# Nanobody variants against a Stenotrophomonas DUF6527 family protein

Target, a DUF6527 family protein from Stenotrophomonas: MRILDSILNAFRRATSYIRGDLKVISMQGDQLPERFRNRHAVLMVDHGEQWSLGLNCPCGCGEVIELLLVEEVDQNWSLHIDQIGRPTLKPSIWKSTGCRSHFWVTNGQIKWCA

Starting nanobody and initial reference, numbered sequentially along the chain: EVQLQESGGGLVQAGGSLRLSCAASGSTSSIRLMGWYRQAPGKQREVVAVILRSGAAQYVDSVKGRFTISRDNAKNTVYLQMNSLKPEDTAVYYCNVRVAGSGGSEEWGKGTLVTVSS

This is the structural model for those sequences.
């Protein structure tokens, strides 16, 4: 069972790489790195607690989106990371300013809203 | 250890505005998350808004578009700009911080009363 899971995950990783899916990269600290790759979603962690997730806006505008993952707000973002490191976020991301992009992140893939 | 002092509460008519301030002192370099909570009479304390050092913030749905949380990291102060106030916003407003480190401790202010008359 574990060997089959490893083979399936290797296949999923190769397909995901070709497709350009987002991948979660965990970092320690209190601030996002100044720059990071567009295909990365940077998870800020401190003492095992997830504080925020940062991503470059997929529209290409150059803005960084930082989503709070803290439990203090019930309407915060939920993050699921699959076995190959791809994020799923709920609810959708809807920027109120700038490019005003509206999209879902599902298994590392961007699904645009109208 | 962190000490918190709220200010800016008061009596205002519906549709009006208030700005709350909360100054933190003590071991402020460890502050990670600052926020505002409120407790109406007979109700449980509820989150209003929280903000990270980066300025990233989240609000409870009932105040989105009306309230704005902000912070001045140099002054270790968090603000809550409350616009278009409604009688249901009447509550004691509390400042809260969570610090980084072992235990993830919280500190609370003493509260400031906001009363919105109809």
């Amino acid at each position: 069972m574990r060997i089959l899971d490893s083979i399936l995950n290797a296949f999923r990783r190769a397909t995901s790489y070709i497709r350009g899916d987002l991948k979660v990269i965990s970092m320690q600290g209190d601030q996002l790195p100044e720059r990071f790759r567009n295909r990365h979603a940077v998870l800020m962690v401190d003492h095992g607690e997830q504080w925020s997730l940062g991503l470059n806006c997929p529209c290409g505008c150059g803005e960084v989106i930082e989503l709070l993952l803290v439990e203090e707000v019930d309407q915060n973002w939920s993050l699921h990371i699959d076995q190959i490191g791809r994020p799923t976020l709920k609810p959708s991301i809807w920027k109120s300013t700038g490019c005003r992009s509206h999209f879902w992140v599902t298994n590392g893939q961007i699904k645009w809203c109208a | 250890e962190v000490q918190l002092q709220e200010s800016g509460g008061g009596l205002v008519q519906a549709g009006g505005s208030l700005r709350l301030s909360c100054a933190a002192s003590g071991s402020t370099s460890s502050i990670r998350l600052m926020g505002w909570y409120r407790q109406a009479p007979g109700k449980q304390r509820e989150v209003v808004a929280v903000i990270l050092r980066s300025g990233a913030a989240q609000y409870v749905d009932s105040v989105k578009g009306r309230f704005t949380i902000s912070r001045d990291n140099a002054k270790n102060t968090v603000y809550l700009q409350m616009n278009s106030l409604k009688p249901e916003d009447t509550a004691v407003y509390y400042c809260n911080v969570r610090v980084a480190g072992s235990g993830g401790s919280e500190e609370w202010g003493k509260g400031t009363l906001v009363t919105v008359s109809s």

All structures and binding effects below came from computational prediction, not laboratory measurement.

## 1. Arg53→Lys

Arg53→Lys, in CDR2, was favored by the calculation and became the reference. Lysine kept the positive charge and the salt bridge to target Asp30, while binder Arg32 lost its own bridge to that aspartate. These contacts did not explain the gain.

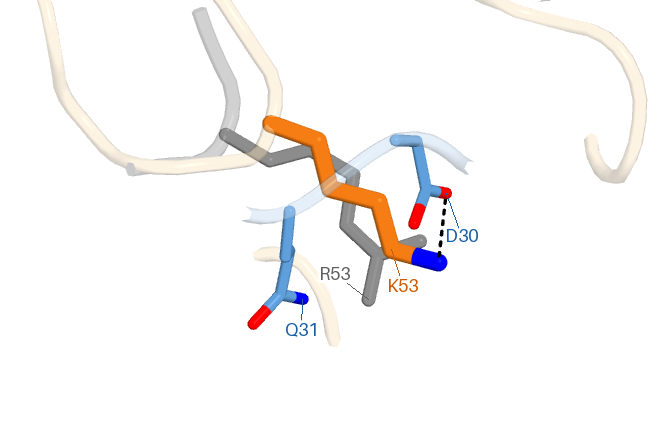
Arg53→Lys near target Asp30 and Gln31, with the old side chain gray, the new one orange and target residues blue. The close-ups each come from a single predicted structure, whose polar contacts are dashed; a bond that most other predictions lack is treated as absent in the text.

## 2. Lys53→Tyr

The CDR2 edit Lys53→Tyr was predicted to be damaging and was dropped. Tyrosine lay against target Asp30 and Gln31 but, being neutral, could not replace the salt bridge to Asp30. Charge pairing apparently mattered more here than added packing.

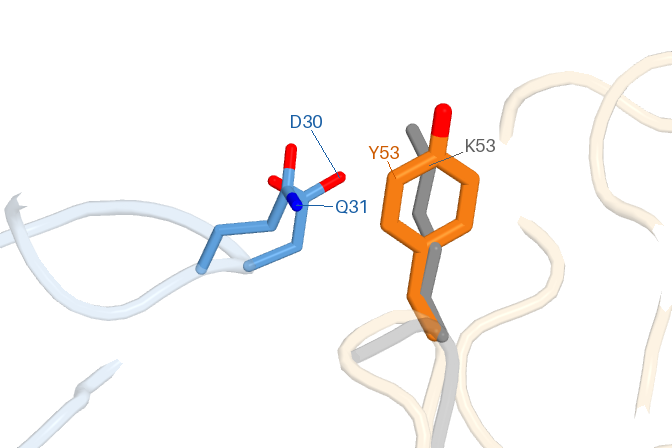
Lys53→Tyr with target Asp30 and Gln31.

## 3. Leu33→Tyr and Tyr59→Phe

Combining Leu33→Tyr in CDR1 with Tyr59→Phe in CDR2 was strongly disfavored, leaving the reference unchanged. No reliable binding geometry emerged. Leu33 had rested on target Val70 and Glu72, whereas Tyr59 only grazed target Val73 and Gln75. Crowding at position 33 was plausible, but neither edit was isolated.

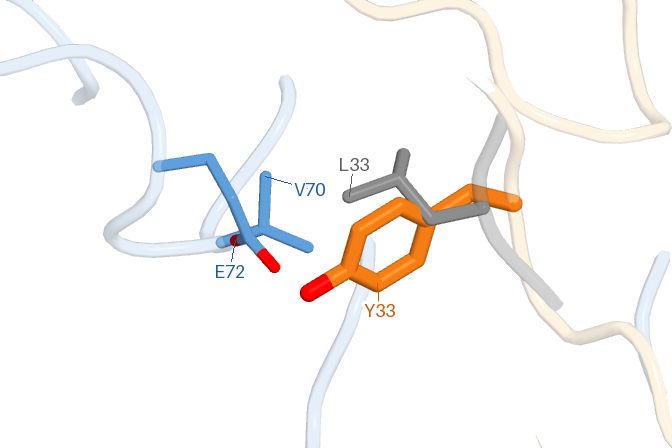
Leu33→Tyr, overlaid on the earlier design's pose, with target Val70 and Glu72.

## 4. Ala100→Gly

The calculation disfavored Ala100→Gly in CDR3, and alanine stayed. It had packed against target His47; glycine merely brushed target Asp46 and Trp51, and binder Leu33 lost contact with target Val70. Removing the methyl group may have both cost packing and loosened the loop.

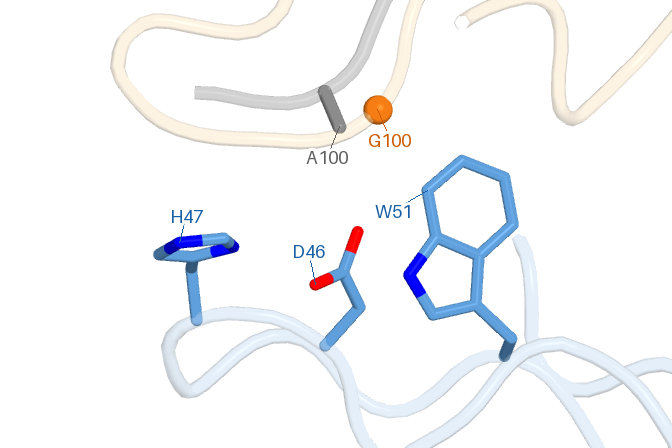
Ala100→Gly with target Asp46, His47 and Trp51.

## 5. Glu106→Thr

Glu106→Thr, in CDR3, was predicted to be advantageous and was carried forward. The glutamate had sat close to target Glu72, placing two negative charges together. Threonine made no consistent target contact, so the benefit probably came from relieving repulsion. Binder Asp61 also gained a hydrogen bond to target Gln75.

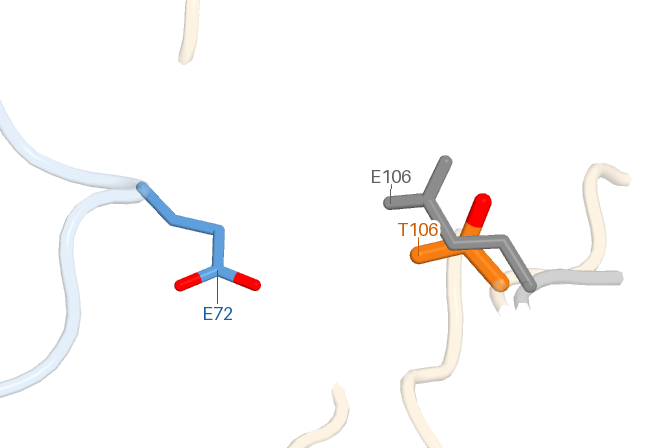
Glu106→Thr with target Glu72.

## 6. Leu33→Ile

Leu33→Ile in CDR1 was predicted to be severely damaging and was discarded. Isoleucine kept the contact with target Val70 but exchanged Glu72 for Trp51, and binder framework residue Val47 lost its packing on target Val73. Isoleucine matches leucine in size but branches nearer the backbone, suggesting that this site was sensitive to shape.

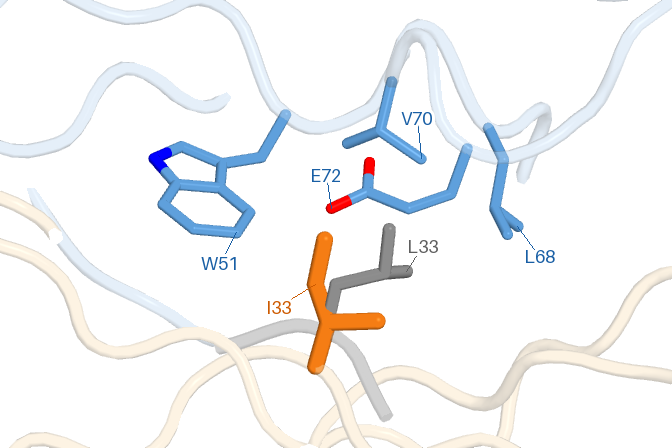
Leu33→Ile with target Trp51, Leu68, Val70 and Glu72.

## 7. Arg98→Lys

Arg98→Lys, in CDR3, was disfavored, so arginine remained. It had formed salt bridges with target Glu49 and Glu72 while packing on Trp51 and Glu72. Lysine retained the Trp51 packing and only the Glu72 bridge. Its single amino group presumably could not span two carboxylates as the broader guanidinium group did.

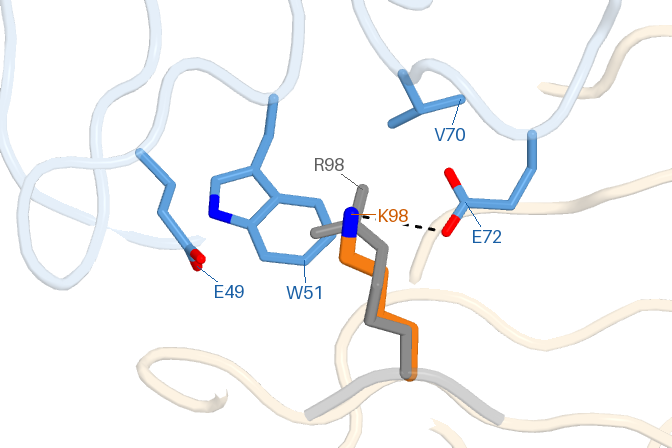
Arg98→Lys with target Glu49, Trp51, Val70 and Glu72.

## 8. Arg98→Phe

The calculation strongly disfavored Arg98→Phe in CDR3, and it was not kept. The ring packed on target Trp51, Val70 and Glu72, but both salt bridges vanished. Binder Leu33 also lost target Glu72, and binder Val47 and Gln58 lost target Val73. The graded decline from arginine to lysine to phenylalanine suggested that each bridge counted.

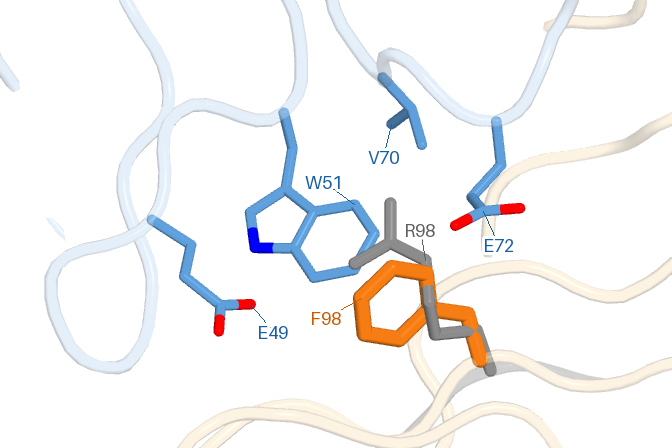
Arg98→Phe with target Glu49, Trp51, Val70 and Glu72.

## 9. Tyr59→His

Tyr59→His in CDR2 was predicted to be tolerated, with no clear change, and the reference stood. Tyrosine had marginal contact with target Val73, and histidine equally little with target Gln75, as expected of a peripheral position.

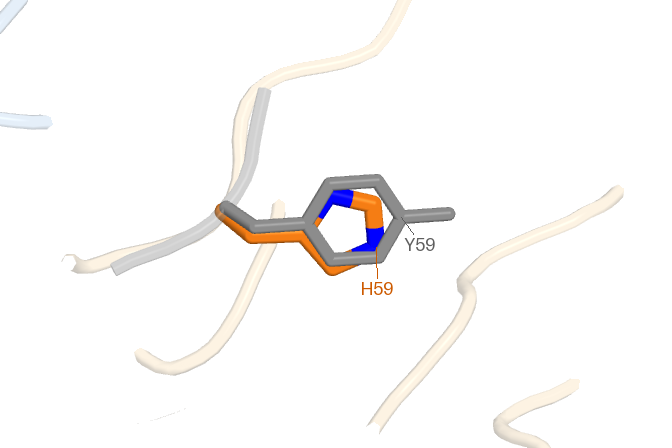
Tyr59→His, with no target residue close enough to be drawn.

## 10. Val50→Pro and Lys53→Arg

Two CDR2 edits, Val50→Pro and Lys53→Arg, were together favored by the calculation and formed the new reference. Proline kept valine's contact with target Val73 and added Leu68, placing its nonpolar ring against two hydrophobic side chains. The restored arginine maintained the salt bridge to target Asp30 and added a hydrogen bond to Gln31.

Elsewhere, binder Arg32 regained its bridge to target Asp30, while binder Leu33 and Leu52 picked up target Trp51 and Glu66, respectively. Binder Val47, Asp61 and Ala100 lost their contacts with target Val73, Gln75 and His47, respectively. Neither edit was tested alone on this background, so the gain belonged to the pair.

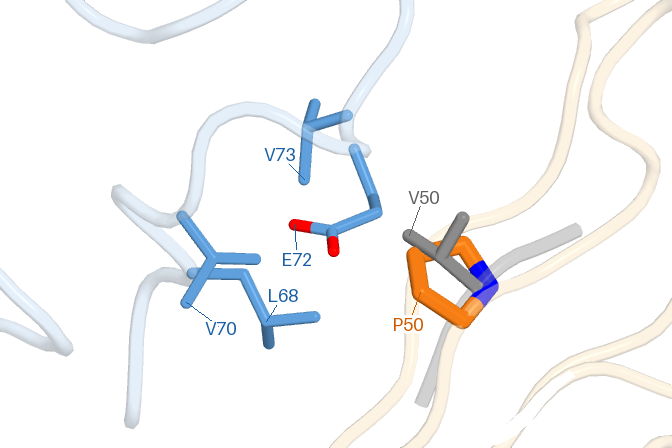
Val50→Pro with target Leu68, Val70, Glu72 and Val73.

## 11. Leu33→Phe and Ser102→Ile

Leu33→Phe in CDR1 with Ser102→Ile in CDR3 was predicted to be highly damaging, and both were dropped. The model could not place the nanobody with confidence. Leu33 had fitted against target Trp51, Val70 and Glu72, while Ser102 scarcely reached target His47. An aromatic ring at position 33 may again have been too bulky, although the second edit could have contributed.

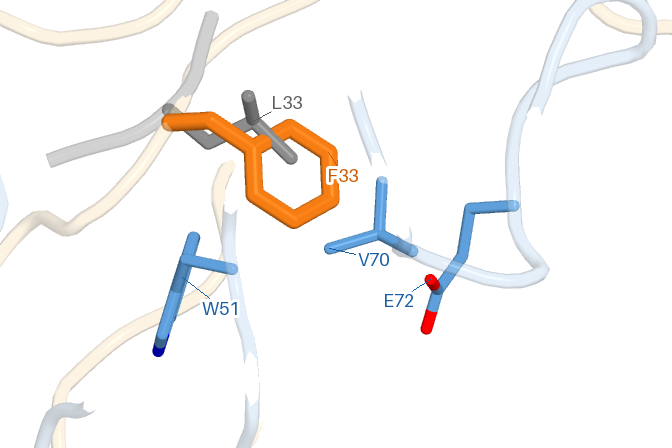
Leu33→Phe with target Trp51, Val70 and Glu72.

## 12. Leu52→Arg

Leu52→Arg, in CDR2, was strongly disfavored and was not adopted. Leucine had packed against target Trp51, Glu66 and Leu68, whereas the variant yielded no dependable complex. Despite the nearby glutamate, a long, charged side chain probably suited this largely hydrophobic spot poorly.

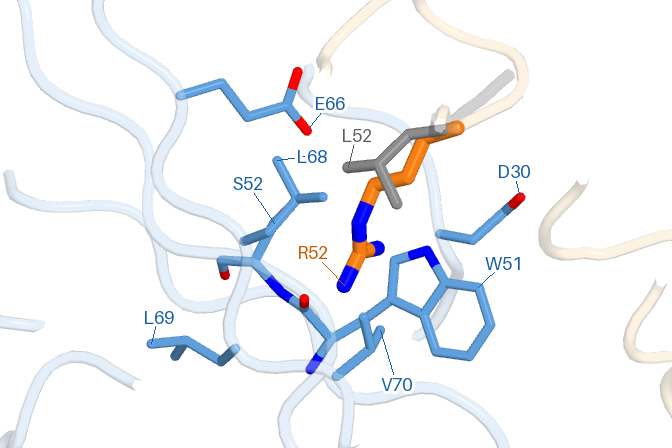
Leu52→Arg, overlaid on the earlier design's pose, with target residues including Trp51, Glu66 and Leu68.

## 13. Gly101→Ser

The CDR3 edit Gly101→Ser was predicted to be essentially neutral and was not carried forward. Both residues only skimmed target His47, so the added hydroxyl apparently found no useful partner.

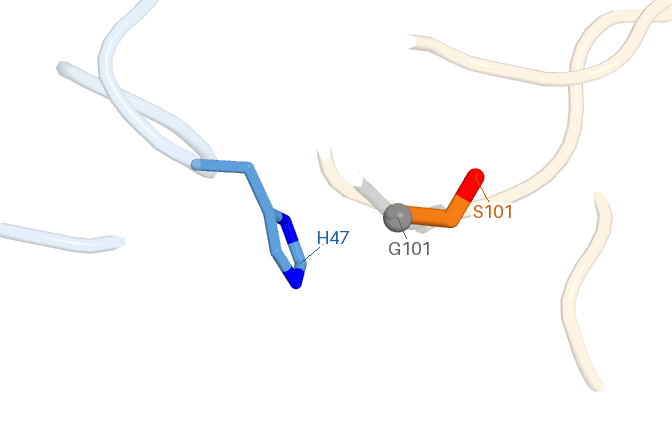
Gly101→Ser with target His47.

## 14. Arg53→Gly

Arg53→Gly in CDR2 was disfavored by the calculation, and the reference was retained. Glycine hydrogen-bonded to target Gln31 through the backbone, but the salt bridge to Asp30 disappeared. Binder Arg32 also lost its bridge, and the recently gained contacts of binder Leu33 and Leu52 lapsed, although binder Ala100 recovered target His47. As with tyrosine, the missing positive charge was a likely cause.

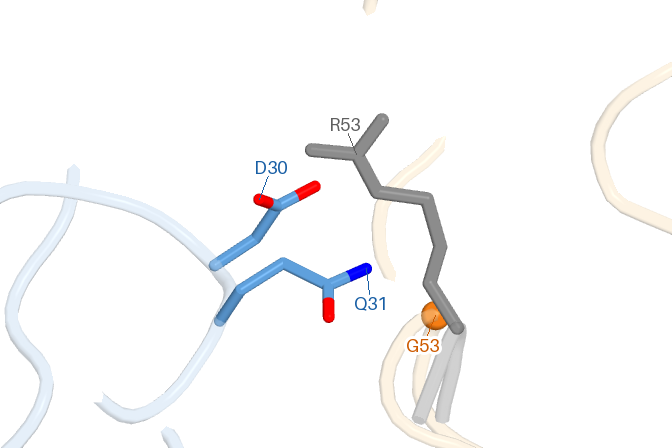
Arg53→Gly with target Asp30 and Gln31.

## 15. Pro50→Thr

A large loss was predicted for Pro50→Thr in CDR2, so proline stayed. Its packing on target Leu68 and Val73 disappeared, and threonine found no lasting partner. The nanobody shifted: its Leu33 moved from target Val70 and Glu72 to Leu68, its Ala56 left target Glu66, and its Gln58 packed on target Gln75. Because similarly sized valine had packed here, threonine's hydroxyl may have been a poor match for the nonpolar surface.

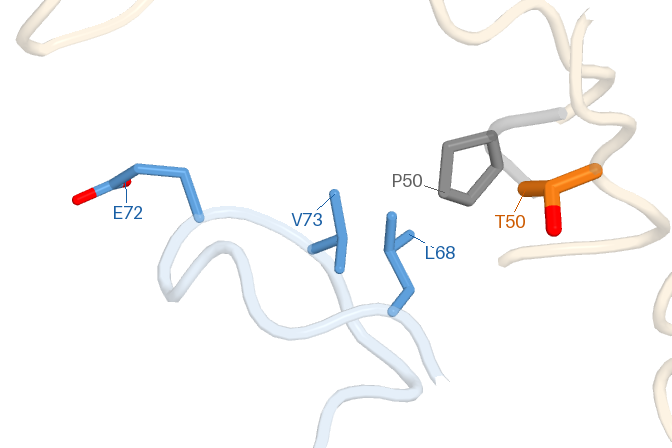
Pro50→Thr with target Leu68, Glu72 and Val73.

## 16. Arg53→Glu and Ser54→Gln

The calculation heavily disfavored the CDR2 pair Arg53→Glu and Ser54→Gln, which was discarded. No trustworthy binding mode was found. Arg53 had engaged target Asp30 and Gln31, and Ser54 had hydrogen-bonded to target Glu66. Glutamate would be expected to repel Asp30, and glutamine might have been too long to replace serine, but the two effects could not be separated.

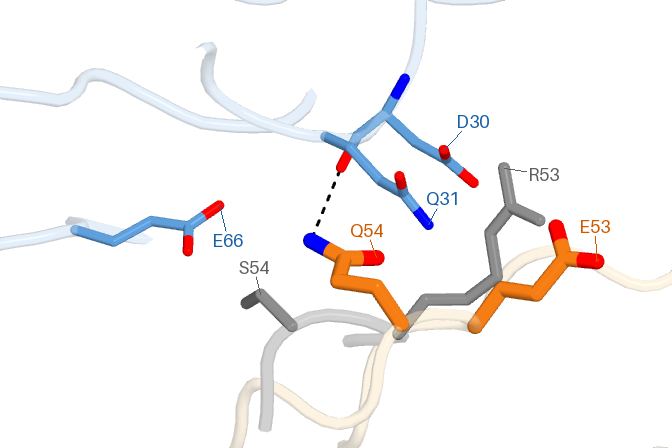
Arg53→Glu and Ser54→Gln with target Asp30, Gln31 and Glu66.

## 17. Leu33→Arg

Leu33→Arg, in CDR1, was predicted to be damaging and was not kept. Arginine still packed on target Trp51 and Val70 and formed a salt bridge with Glu72, but the nanobody moved. Binder Tyr37 and Val47 gained target Val73, and binder Pro50 gained Val70. Meanwhile, binder Leu52 lost target Trp51 and Glu66, and binder Arg53 lost its hydrogen bond to Gln31. The new bridge apparently did not compensate for the disturbed fit.

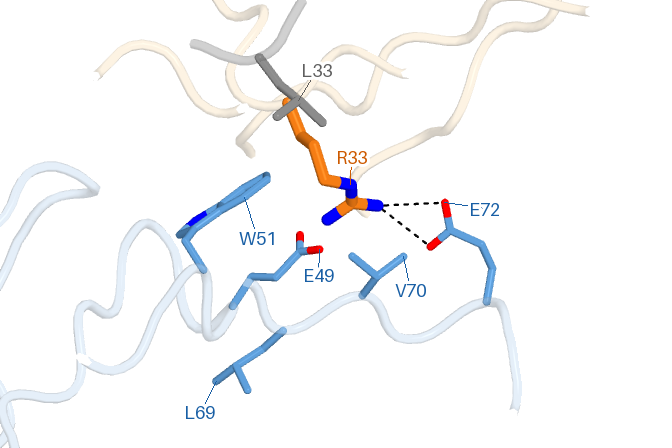
Leu33→Arg with target Glu49, Trp51, Leu69, Val70 and Glu72.

## Final design and target preferences

The best design was the reference established by variant 10, differing from the start by Val50→Pro and Glu106→Thr. The calculation strongly favored it over the starting nanobody and modelled its interface with confidence.

Final sequence: EVQLQESGGGLVQAGGSLRLSCAASGSTSSIRLMGWYRQAPGKQREVVAPILRSGAAQYVDSVKGRFTISRDNAKNTVYLQMNSLKPEDTAVYYCNVRVAGSGGSTEWGKGTLVTVSS

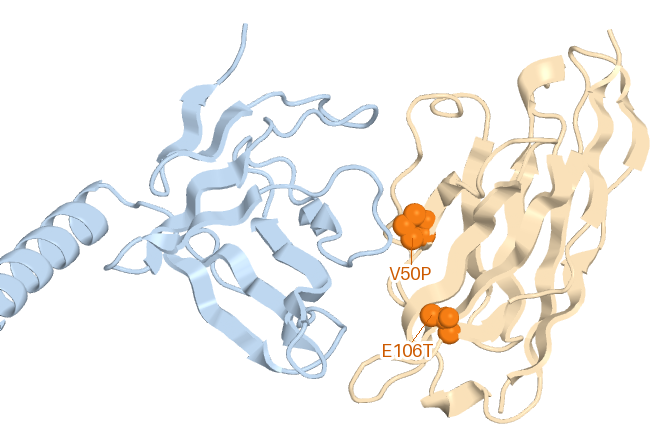
The final complex, with the target pale blue, the binder pale orange and side chains differing from the start shown as orange spheres.

The predictions favored closely fitting nonpolar residues against the target's Trp51, Leu68, Val70 and Val73: leucine at binder positions 33 and 52, and proline at 50, introduced alongside Arg53. They also favored positive charge facing the target's acidic residues, with binder Arg98 bridging Glu49 and Glu72, and arginine or lysine at 53 pairing with Asp30. Binder Arg32, Ser54 and Gln58 contacted target Asp30, Glu66 and Gln75, respectively, but were never edited alone. Alanine was preferred to glycine at binder position 100, while positions 59 and 101 each tolerated the one edit tested singly.

The calculations argued against negative charge near target Glu72, removing the positive charge at binder position 53 or 98, and threonine at 50. They likewise disfavored arginine in place of either interface leucine, and isoleucine or, less certainly, an aromatic ring at binder position 33.